# Changing a minibinder against a MaoC-like domain-containing protein

The target is a bacterial MaoC-like domain-containing protein.

Target sequence: MNAFSELMGVELGPTSWLDVTQERIDAFAAATEDPQWIHTDPERAAGGPFGTTIAHGFLTLSLCVPMLYELMLPGGGMVVNYGVNKVRFPAPVPSGSRIRGRFRVMSAEGTDTGTRVTIEAVIEREGVEKPVCVAELAVLSVS

Starting binder sequence: QSIYDYMDDDLDLVDVFDYIDDDGDEYLVVVLAYEDGDDYYVDLYFWKYNPDTGKYELAEIEKDVYVAN

Co-folded model of the target and the binder:
Amino acid sequence: MNAFSELMGVELGPTSWLDVTQERIDAFAAATEDPQWIHTDPERAAGGPFGTTIAHGFLTLSLCVPMLYELMLPGGGMVVNYGVNKVRFPAPVPSGSRIRGRFRVMSAEGTDTGTRVTIEAVIEREGVEKPVCVAELAVLSVS
Amino acid sequence: QSIYDYMDDDLDLVDVFDYIDDDGDEYLVVVLAYEDGDDYYVDLYFWKYNPDTGKYELAEIEKDVYVAN
């Protein structure tokens, strides 16, 4: 029985709050070549439909990586991000928000080289009940 | 008025893009999506830039636009 099997259905987290600053959004915009004003122009965005700049959805998804590291999941050897099976962004993440994650192992299958794991991620924004990201992450734990 | 008045539990924010019509009017289009069975639909919210106020104001909603299955 692998260590991930023992976590099946157990909610992990919540992680520590993580700040989604304008500086972080700007860095992501530059790195991904998506500098649209709804992400990068606070003055213009203040007059827009969100009232602030907002993070890119994929920035929010990408921040699952430090959240997972905080949880110190099993897999001691090499862990490979295999993919994302499904992701939704039910609500935007305004600049200046704090977010955190809750995670749950949904499956853990042994393979010749390790374990294939799917993990449900639910990312919440401080003060708001609706999640800002819901994803099923696929990882390979190679021992 | 803001997009938050229109976001419910079933709608996901999937796209936001600029659009300029033939008259030069600027819009920001906010796209909220939902699924109905195997079908995928969007609601398009057209926020028109008002140069007199410097703000975007909701001008049109195009609901239940079929996208894919």
């Amino acid at each position: 029985m692998n260590a991930f099997s023992e976590l099946m259905g157990v909610e992990l987290g919540p992680t520590s709050w993580l700040d989604v600053t304008q500086e972080r959004i700007d860095a992501f915009a530059a790195a991904t070549e998506d500098p649209q004003w709804i992400h990068t122009d606070p003055e213009r965005a203040a007059g827009g439909p969100f009232g602030t700049t907002i993070a890119h959805g994929f920035l929010t998804l990408s921040l699952c990586v430090p959240m997972l590291y905080e949880l110190m999941l099993p897999g001691g050897g090499m862990v490979v991000n295999y993919g994302v099976n499904k992701v939704r962004f039910p609500a935007p993440v305004p600049s200046g928000s704090r977010i955190r994650g809750r995670f749950r192992v949904m499956s853990a299958e042994g393979t010749d080289t390790g374990t294939r794991v799917t993990i449900e991620a639910v990312i919440e924004r401080e003060g708001v009940e609706k999640p800002v990201c819901v994803a099923e992450l696929a990882v390979l734990s190679v021992s | 008025q803001s997009i938050y008045d229109y976001m419910d539990d079933d709608l996901d924010l999937v796209d936001v893009f600029d659009y300029i019509d033939d008259d030069g009017d600027e819009y920001l289009v906010v796209v909220l999506a939902y699924e109905d069975g195997d079908d995928y639909y969007v609601d398009l919210y057209f926020w028109k830039y008002n140069p007199d106020t410097g703000k975007y104001e909701l001008a049109e909603i195009e609901k239940d636009v079929y996208v894919a299955n």

All structures and binding outcomes here are computed predictions, and none has been measured.

## Ile3Leu/Leu28Gln

Binder Ile3 rests on target Pro49 and Phe50, with a backbone hydrogen bond to Pro49, while binder Leu28 lies against target Trp37 and Pro49. What happens when they become leucine and glutamine?

Predicted affinity falls relative to the parent, the best design so far, which remains the starting sequence. Both new residues keep their neighbors, but the backbone bond is lost. Altered branching may shift the binder's helix, and glutamine may be too polar for its surroundings.

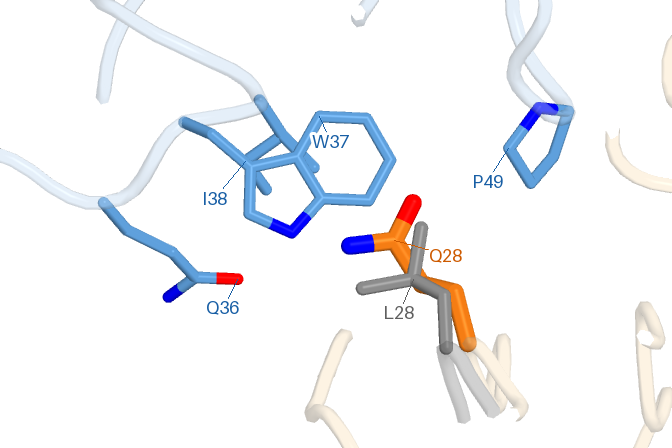
Leu28Gln beside target Trp37 and Pro49, with the old side chain gray, the new one orange and target residues blue. Only one of the repeated predictions is pictured each time, with dashes for its possible hydrogen bonds; a bond that most other predictions lack is treated as absent in the text.

## Tyr4Arg/Leu11Thr/Leu28Phe

Binder Tyr4 touches target Phe50 and Pro92, and the backbone of binder Leu11 bonds to target Lys130. How do arginine and threonine fare there, with phenylalanine replacing Leu28?

The variant is predicted to bind worse. Arg4 finds no stable contact, Thr11 keeps the backbone bond, and Phe28 reaches target Ile38 as well as Trp37 and Pro49. Binder Ser2 gains a hydrogen bond to the target Pro49 backbone. Losing the tyrosine's packing may outweigh these additions.

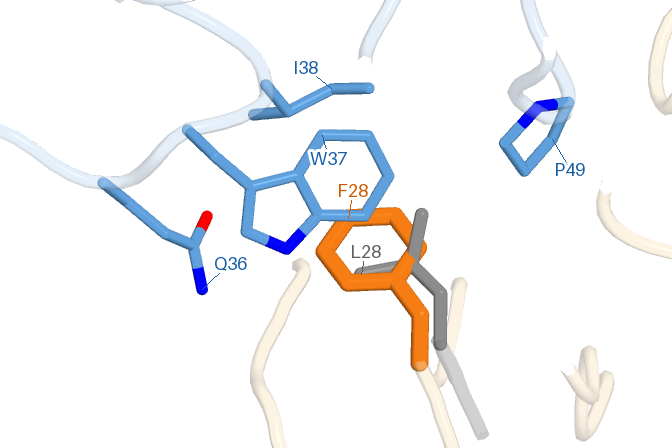
Leu28Phe with target Trp37, Ile38 and Pro49.

## Leu11Ile/Leu28Glu

What if binder Leu11, bonded to target Lys130, becomes isoleucine, and binder Leu28, against target Trp37 and Pro49, becomes glutamate?

The pair is computed to be unfavorable. The existing contacts survive, and Glu28 adds a hydrogen bond to target Gln36. That bond probably does not repay the cost of drawing a charge out of water onto a nonpolar surface.

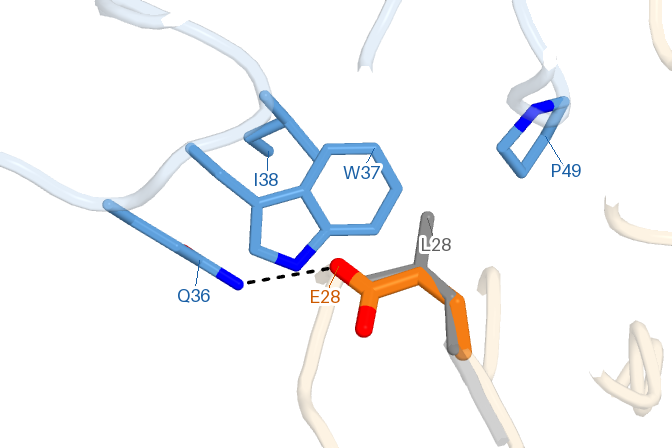
Leu28Glu near target Gln36, Trp37 and Pro49.

## Val16Ala/Phe46Tyr

Binder Val16 touches target Ile38 and Phe50 and bonds through its backbone to target Gln36, whereas binder Phe46 has no lasting target contact. What do alanine and tyrosine do in their places?

Predicted affinity rises, and this variant becomes the parent. Ala16 keeps the backbone bond but gives up the packing, and Tyr46 stays off the interface. The contacts do not explain the gain, and neither change can be credited alone.

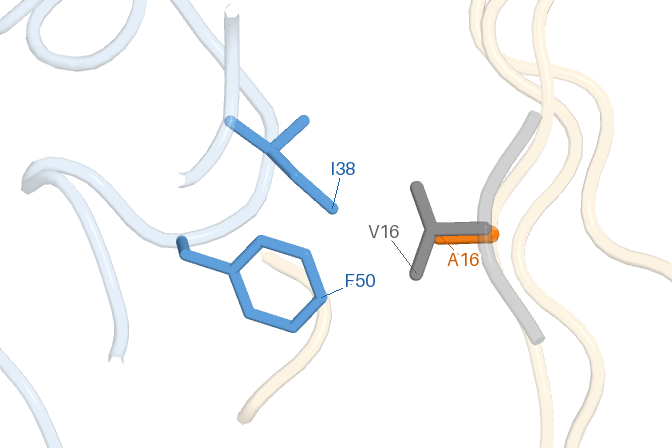
Val16Ala beside target Ile38 and Phe50.

## Ile3Val/Tyr4Met/Met7Gln

In the binder's helix, Ile3, Tyr4 and Met7 together cover target Pro49, Phe50 and Pro92. How do valine, methionine and glutamine compare?

They are predicted to be deleterious. Val3 holds only target Phe50, while Met4 and Gln7 make no consistent contact. Binder Leu11, Asp12 and Leu13 also lose their respective contacts with target Lys130, Pro90 and Pro92, suggesting that the helix's packing helps seat the following strand.

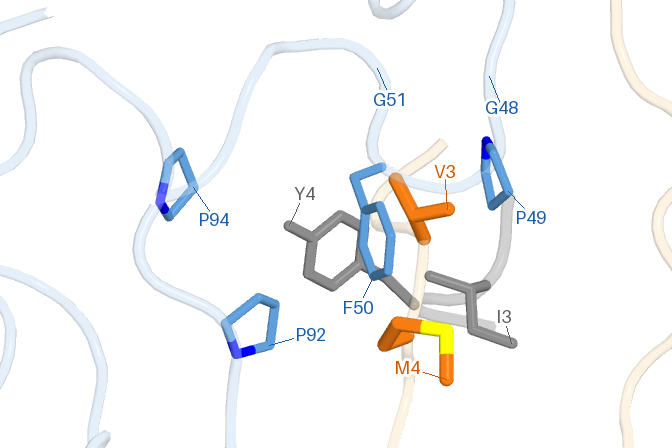
Ile3Val and Tyr4Met with target Pro49, Phe50 and Pro92.

## Leu11Asp/Asp15Asn

Binder Leu11 meets target Lys130 through its backbone, and binder Asp15 has no regular target partner. What comes of adding a negative charge at the first and removing one at the second?

The changes are predicted to be neutral, and the parent stays. Asp11 keeps the backbone bond and adds a salt bridge to target Lys130. Such pairs often yield little when water competes for both charges, which may be the case here.

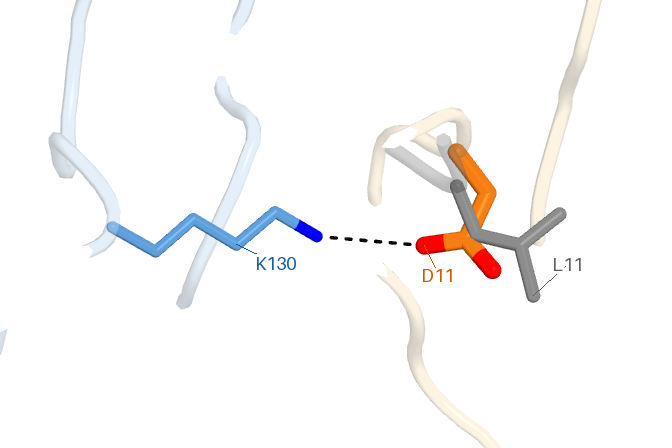
Leu11Asp beside target Lys130.

## Tyr4Arg/Asp18Glu/Lys55Ile

Binder Tyr4 sits on target Phe50 and Pro92, Asp18 hydrogen-bonds to target Trp37, and Lys55 grazes target Gly47. What follows from arginine, glutamate and isoleucine at these positions?

Predicted affinity falls sharply. Arg4 touches target Pro92 but not Phe50, and binder Asp12 and Leu13 come away from target Pro90 and Pro92. Glu18 keeps its bond and adds a salt bridge to target Arg44, binder Ser2 bonds to target Pro49, and Ile55 remains marginal. The new polar contacts seem a poor substitute for the lost packing.

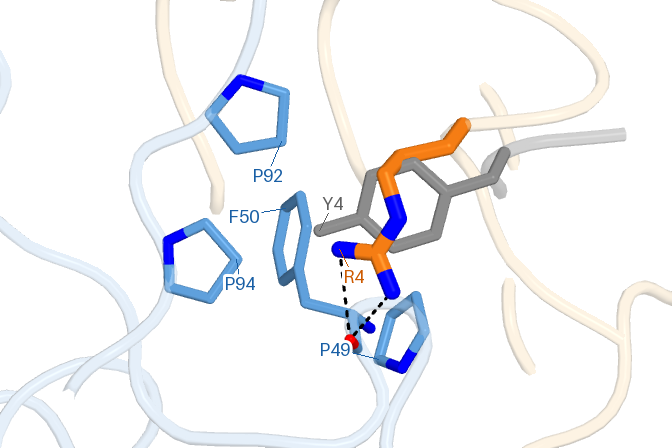
Tyr4Arg with target Phe50 and Pro92.

## Leu13Gly/Phe17Trp/Leu28Gln

Binder Leu13 lies on target Phe50 and Pro92 and shares a backbone bond with target Phe89. What if it becomes glycine, while Phe17, brushing target Gln36, becomes tryptophan and Leu28, on target Trp37, Ile38 and Pro49, becomes glutamine?

This combination is predicted to bind worse. Gly13 only skims target Phe89 and Pro90, Trp17 has no stable contact, and Gln28 loses target Ile38. Nearby contacts reshuffle, with the salt bridge to target Arg88 passing from binder Asp12 to Glu35. A flexible glycine may unsettle the strand, although Leu28Gln could share the cost.

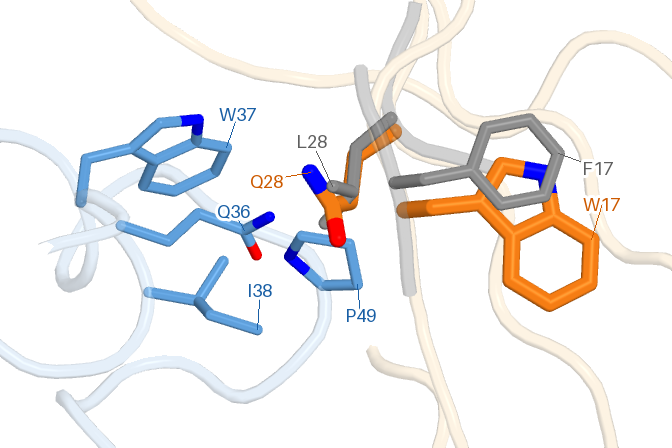
Leu28Gln and Phe17Trp near target Gln36, Trp37, Ile38 and Pro49.

## Asp12Trp/Asp18Tyr/Trp47Phe

Binder Asp12 forms a salt bridge with target Arg88 and touches target Pro90, Asp18 bonds to target Trp37, and Trp47 leans on target Pro49. How does the binder fare with tryptophan, tyrosine and phenylalanine there?

The set is predicted to be severely damaging. Trp12 lies against target Arg88, whose salt bridge moves to binder Glu35, and Tyr18 merely brushes target Gln36 and Trp37. Phe47 keeps its contact, but binder Leu13 loses target Pro92. Bulky rings probably cannot replace the aspartates' short polar links.

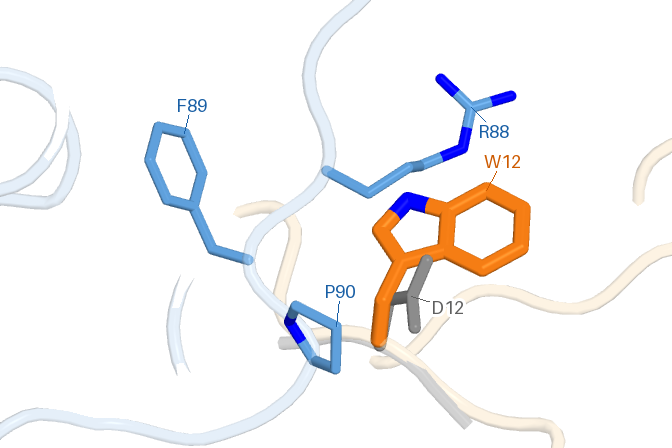
Asp12Trp with target Arg88, Phe89 and Pro90.

## Leu11Asp/Ile20Val/Ala33Gly

Binder Leu11 has its backbone bond to target Lys130, while binder Ile20 and Ala33 make no sustained target contact. What happens with aspartate at the first and smaller residues at the others?

The changes are predicted to be beneficial, and all three enter the parent. Asp11 keeps the backbone bond, this time without a salt bridge, and Val20 and Gly33 stay off the interface. Leu11Asp was earlier part of a neutral pair, so the smaller strand residues may contribute, but the contacts offer no explanation.

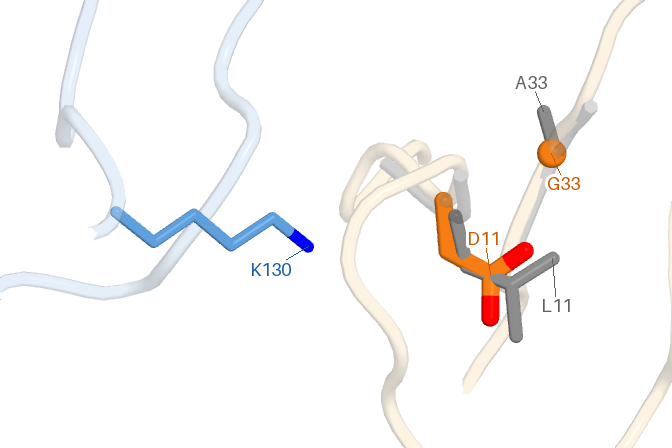
Leu11Asp and Ala33Gly, shown with target Lys130.

## Asp8Tyr/Asp18Gly/Tyr56Leu

Binder Tyr56 rests on target Trp37 and Gly48 and hydrogen-bonds to target Arg44 and Gly47. What if it becomes leucine, with tyrosine replacing Asp8, whose backbone bonds to target Lys130, and glycine replacing Asp18, the partner of target Trp37?

The result is computed to be strongly unfavorable. The binder cannot be placed reliably, so its new contacts are unknown. Removing both Asp18 and Tyr56 plausibly undermines its hold around target Trp37.

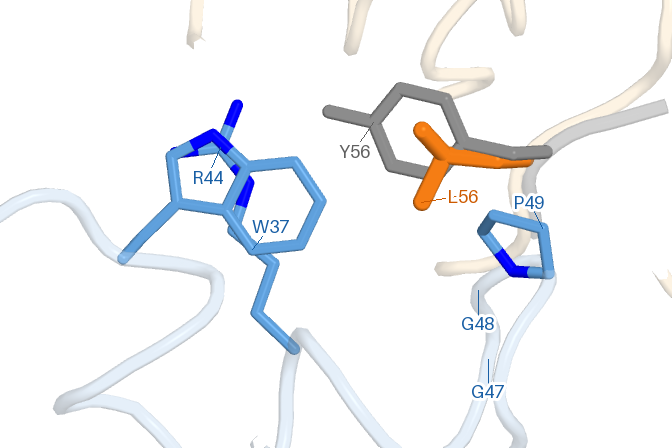
Tyr56Leu with target Trp37, Arg44, Gly47 and Gly48.

## Tyr4Trp

How does a larger aromatic ring compare with binder Tyr4 on target Phe50 and Pro92?

Tryptophan is predicted to bind worse. It hydrogen-bonds to the backbone of target Phe50 and lies on target Pro92 and Pro94, but no longer packs against Phe50. This lone change suggests that the ring's fit matters more than its area.

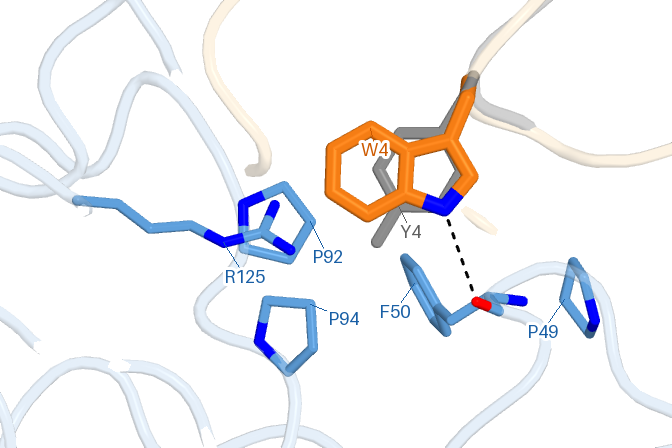
Tyr4Trp beside target Phe50, Pro92 and Pro94.

## Tyr4Gln/Val30Asn

Binder Tyr4 contacts target Phe50 and Pro92, and binder Val30 contacts target Pro49 and Phe50. What do amide side chains do at both sites?

Predicted affinity falls steeply, and no dependable bound arrangement emerges. Polar amides probably match this nonpolar patch badly, and asparagine may also destabilize the strand, where valine is generally well suited.

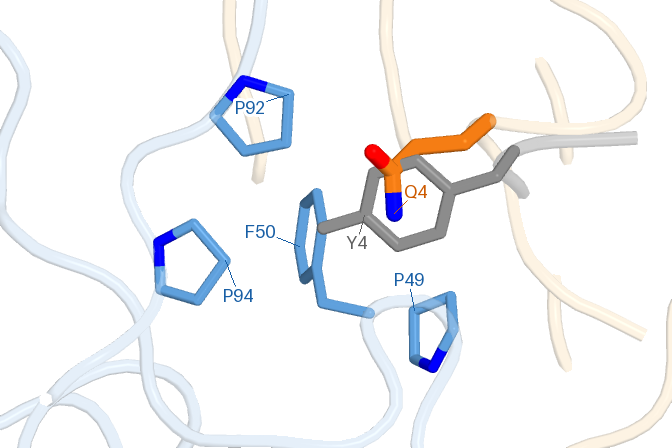
Tyr4Gln with target Pro49, Phe50 and Pro92.

## Tyr4Phe/Val30Ile/Tyr56Asp

Binder Tyr4 and Val30 both touch target Phe50, while Tyr56 spans target Trp37, Arg44, Gly47 and Gly48. What results from conservative changes at the first two and aspartate at the third?

Together they are predicted to be deleterious. Phe4 and Ile30 preserve their packing. Asp56 still contacts target Trp37 and Gly47 and forms a salt bridge with target Arg44, but loses Gly48. Binder Asp18 switches its hydrogen bond from target Trp37 to Gln36, and binder Ala16 loses its own bond to Gln36. The missing ring at binder position 56 is a plausible cause, though it is not isolated.

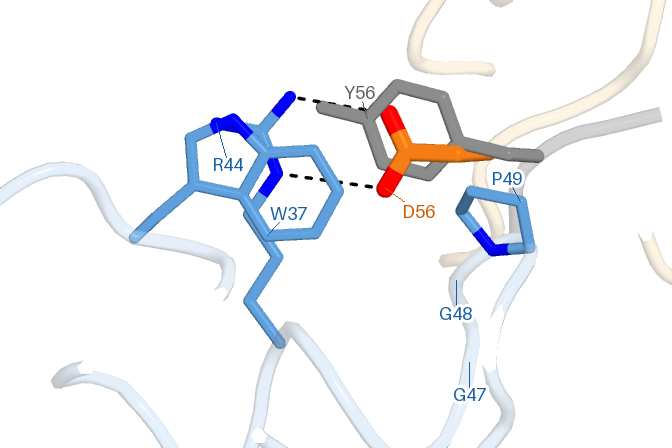
Tyr56Asp near target Trp37, Arg44, Gly47 and Gly48.

## Ile3Leu/Phe17Leu

Binder Ile3 sits on target Pro49 and Phe50, and binder Phe17 just reaches target Gln36. What if both become leucine?

The variant is predicted to bind far worse. Leu17 remains peripheral, and Leu3 keeps its packing but lacks the backbone bond to target Pro49. Each replacement of Ile3 has lost that bond, so isoleucine's shape may position the backbone. The contacts do not fully explain so large a drop.

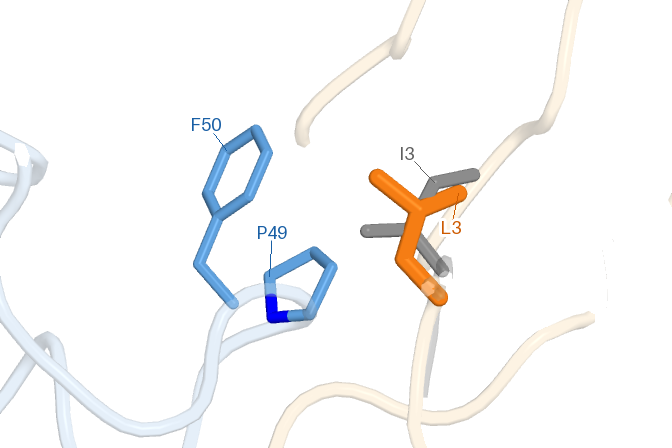
Ile3Leu beside target Pro49 and Phe50.

## Asp10Tyr

Binder Asp10 lies in a loop without any persistent target contact. What does tyrosine do there?

The change is predicted to be advantageous and joins the parent. The backbones of binder Tyr10 and Met7 now bond to target Lys130 in place of those of binder Asp8 and Asp11, and binder Asp12 leaves target Pro90. Because Tyr10 makes its contact through the backbone, the gain may come from a reshaped loop or less charge crowding in this acidic stretch.

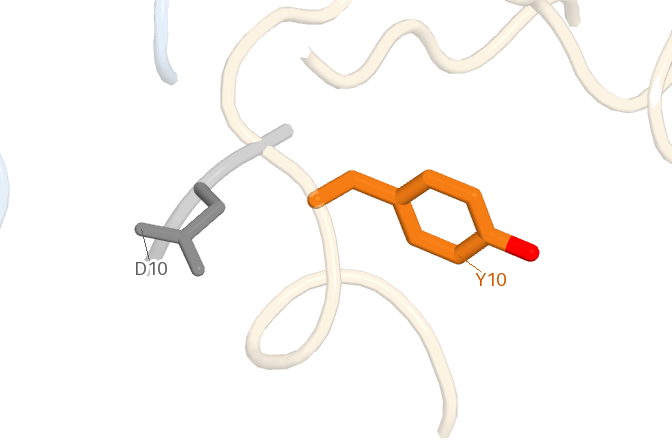
Asp10Tyr, with no target residue near enough to be drawn.

## Asp11Ala/Tyr56Gly

Binder Asp11 now only grazes target Arg88, Pro90 and Lys130, while Tyr56 covers target Trp37, Gly48 and Pro49 and bonds to target Arg44 and Gly47. What happens when they shrink to alanine and glycine?

The pair is computed to be highly unfavorable. Ala11 stays marginal, and Gly56 retains only the backbone bond to target Gly47. Binder Val30 picks up target Pro49, but binder Ala16 loses its bond to target Gln36. Loss of the tyrosine side chain is the likelier cause, since it supplies both packing and hydrogen bonding.

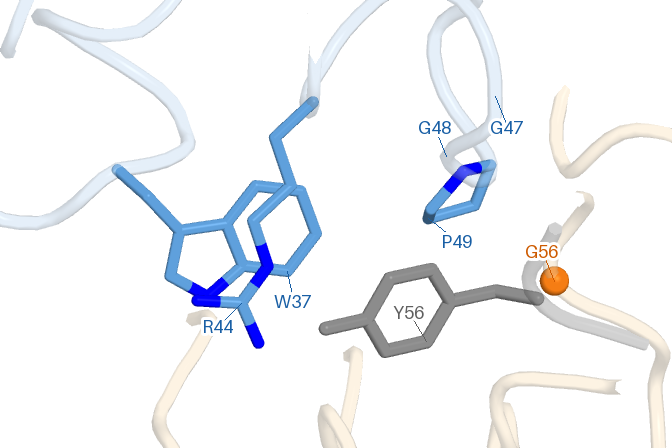
Tyr56Gly with target Trp37, Arg44, Gly47, Gly48 and Pro49.

## Asp11Glu/Ala16His/Asp18Glu

Binder Asp11 skims target Arg88, Pro90 and Lys130, the Ala16 backbone bonds to target Gln36, and Asp18 bonds to target Trp37. How do longer side chains fare at all three?

Predicted affinity falls. Glu11 remains peripheral, His16 bonds to target Gln36 and touches target Ile38 and His39, and binder Glu26 gains a salt bridge to target Arg44. Glu18 rests on target Trp37 without the hydrogen bond, a loss that may outweigh the added contacts.

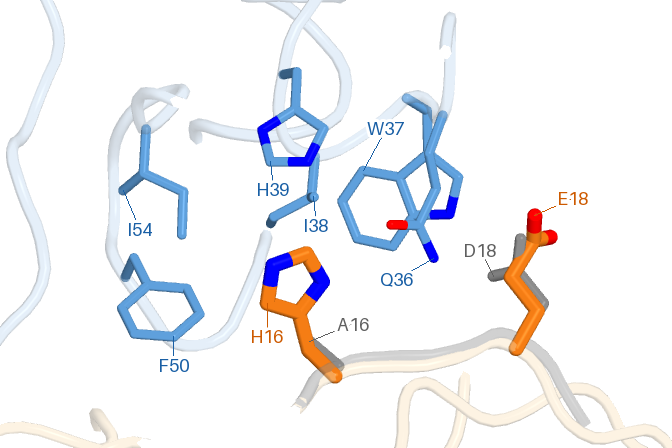
Ala16His and Asp18Glu near target Gln36, Trp37, Ile38 and His39.

## Asp18Leu

What if binder Asp18, hydrogen-bonded to target Trp37, becomes a nonpolar residue of similar shape?

Leucine is predicted to be damaging. It lies against target Trp37, but its side chain cannot accept a hydrogen bond. With nothing else changed, this suggests that the polar link is worth more here than hydrophobic contact.

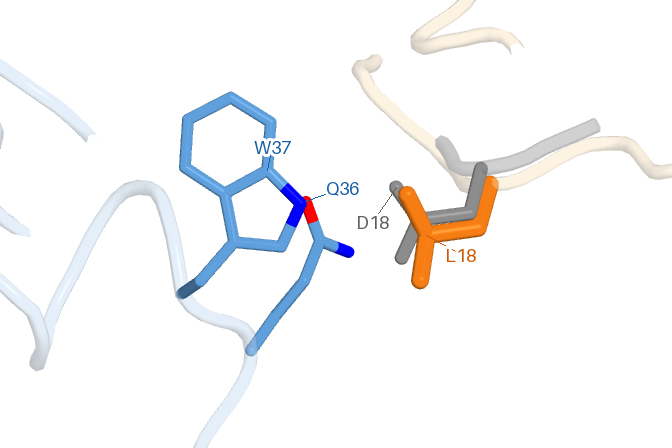
Asp18Leu beside target Gln36 and Trp37.

## The resulting design and what the target wants

The best design carries Asp10Tyr/Leu11Asp/Val16Ala/Ile20Val/Ala33Gly/Phe46Tyr. It is predicted to bind far better than the start, and its interface is modelled with confidence.

Final binder sequence: QSIYDYMDDYDDLVDAFDYVDDDGDEYLVVVLGYEDGDDYYVDLYYWKYNPDTGKYELAEIEKDVYVAN

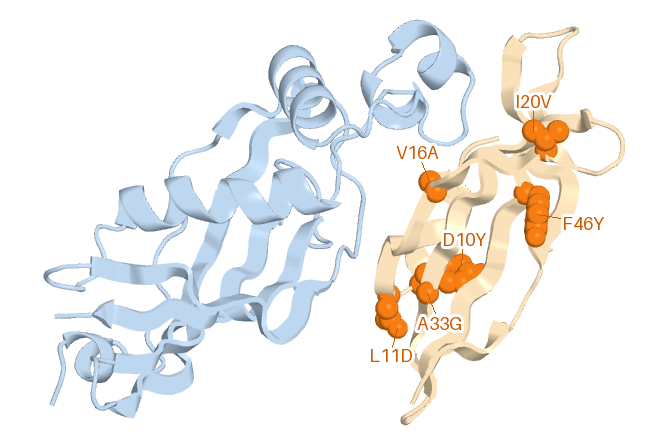
The final complex, with the target pale blue, the binder pale orange and side chains that differ from the start as orange spheres.

The predictions favor a closely fitted nonpolar cover over target Pro49, Phe50 and Pro92, supplied by binder Ile3, Tyr4, Met7, Leu13, Val30 and Trp47. Around target Trp37, they favor an aliphatic leucine at binder position 28, a short hydrogen-bond acceptor at 18, and a tyrosine at 56 that also reaches target Arg44. Binder Asp12 pairs with target Arg88, while the binder's backbone engages target Gln36, Gly47, Pro49, Phe89 and Lys130. Of these preferences, only those for Tyr4 and Asp18 are tested by lone changes.

The predictions disfavor variants that put polar residues on the nonpolar patches, strip anchoring side chains to glycine, or trade the bonding aspartates for bulky groups, even when new contacts appear. The predicted gains come at positions that end up touching the target through the backbone, only lightly or not at all, with the main anchors left intact.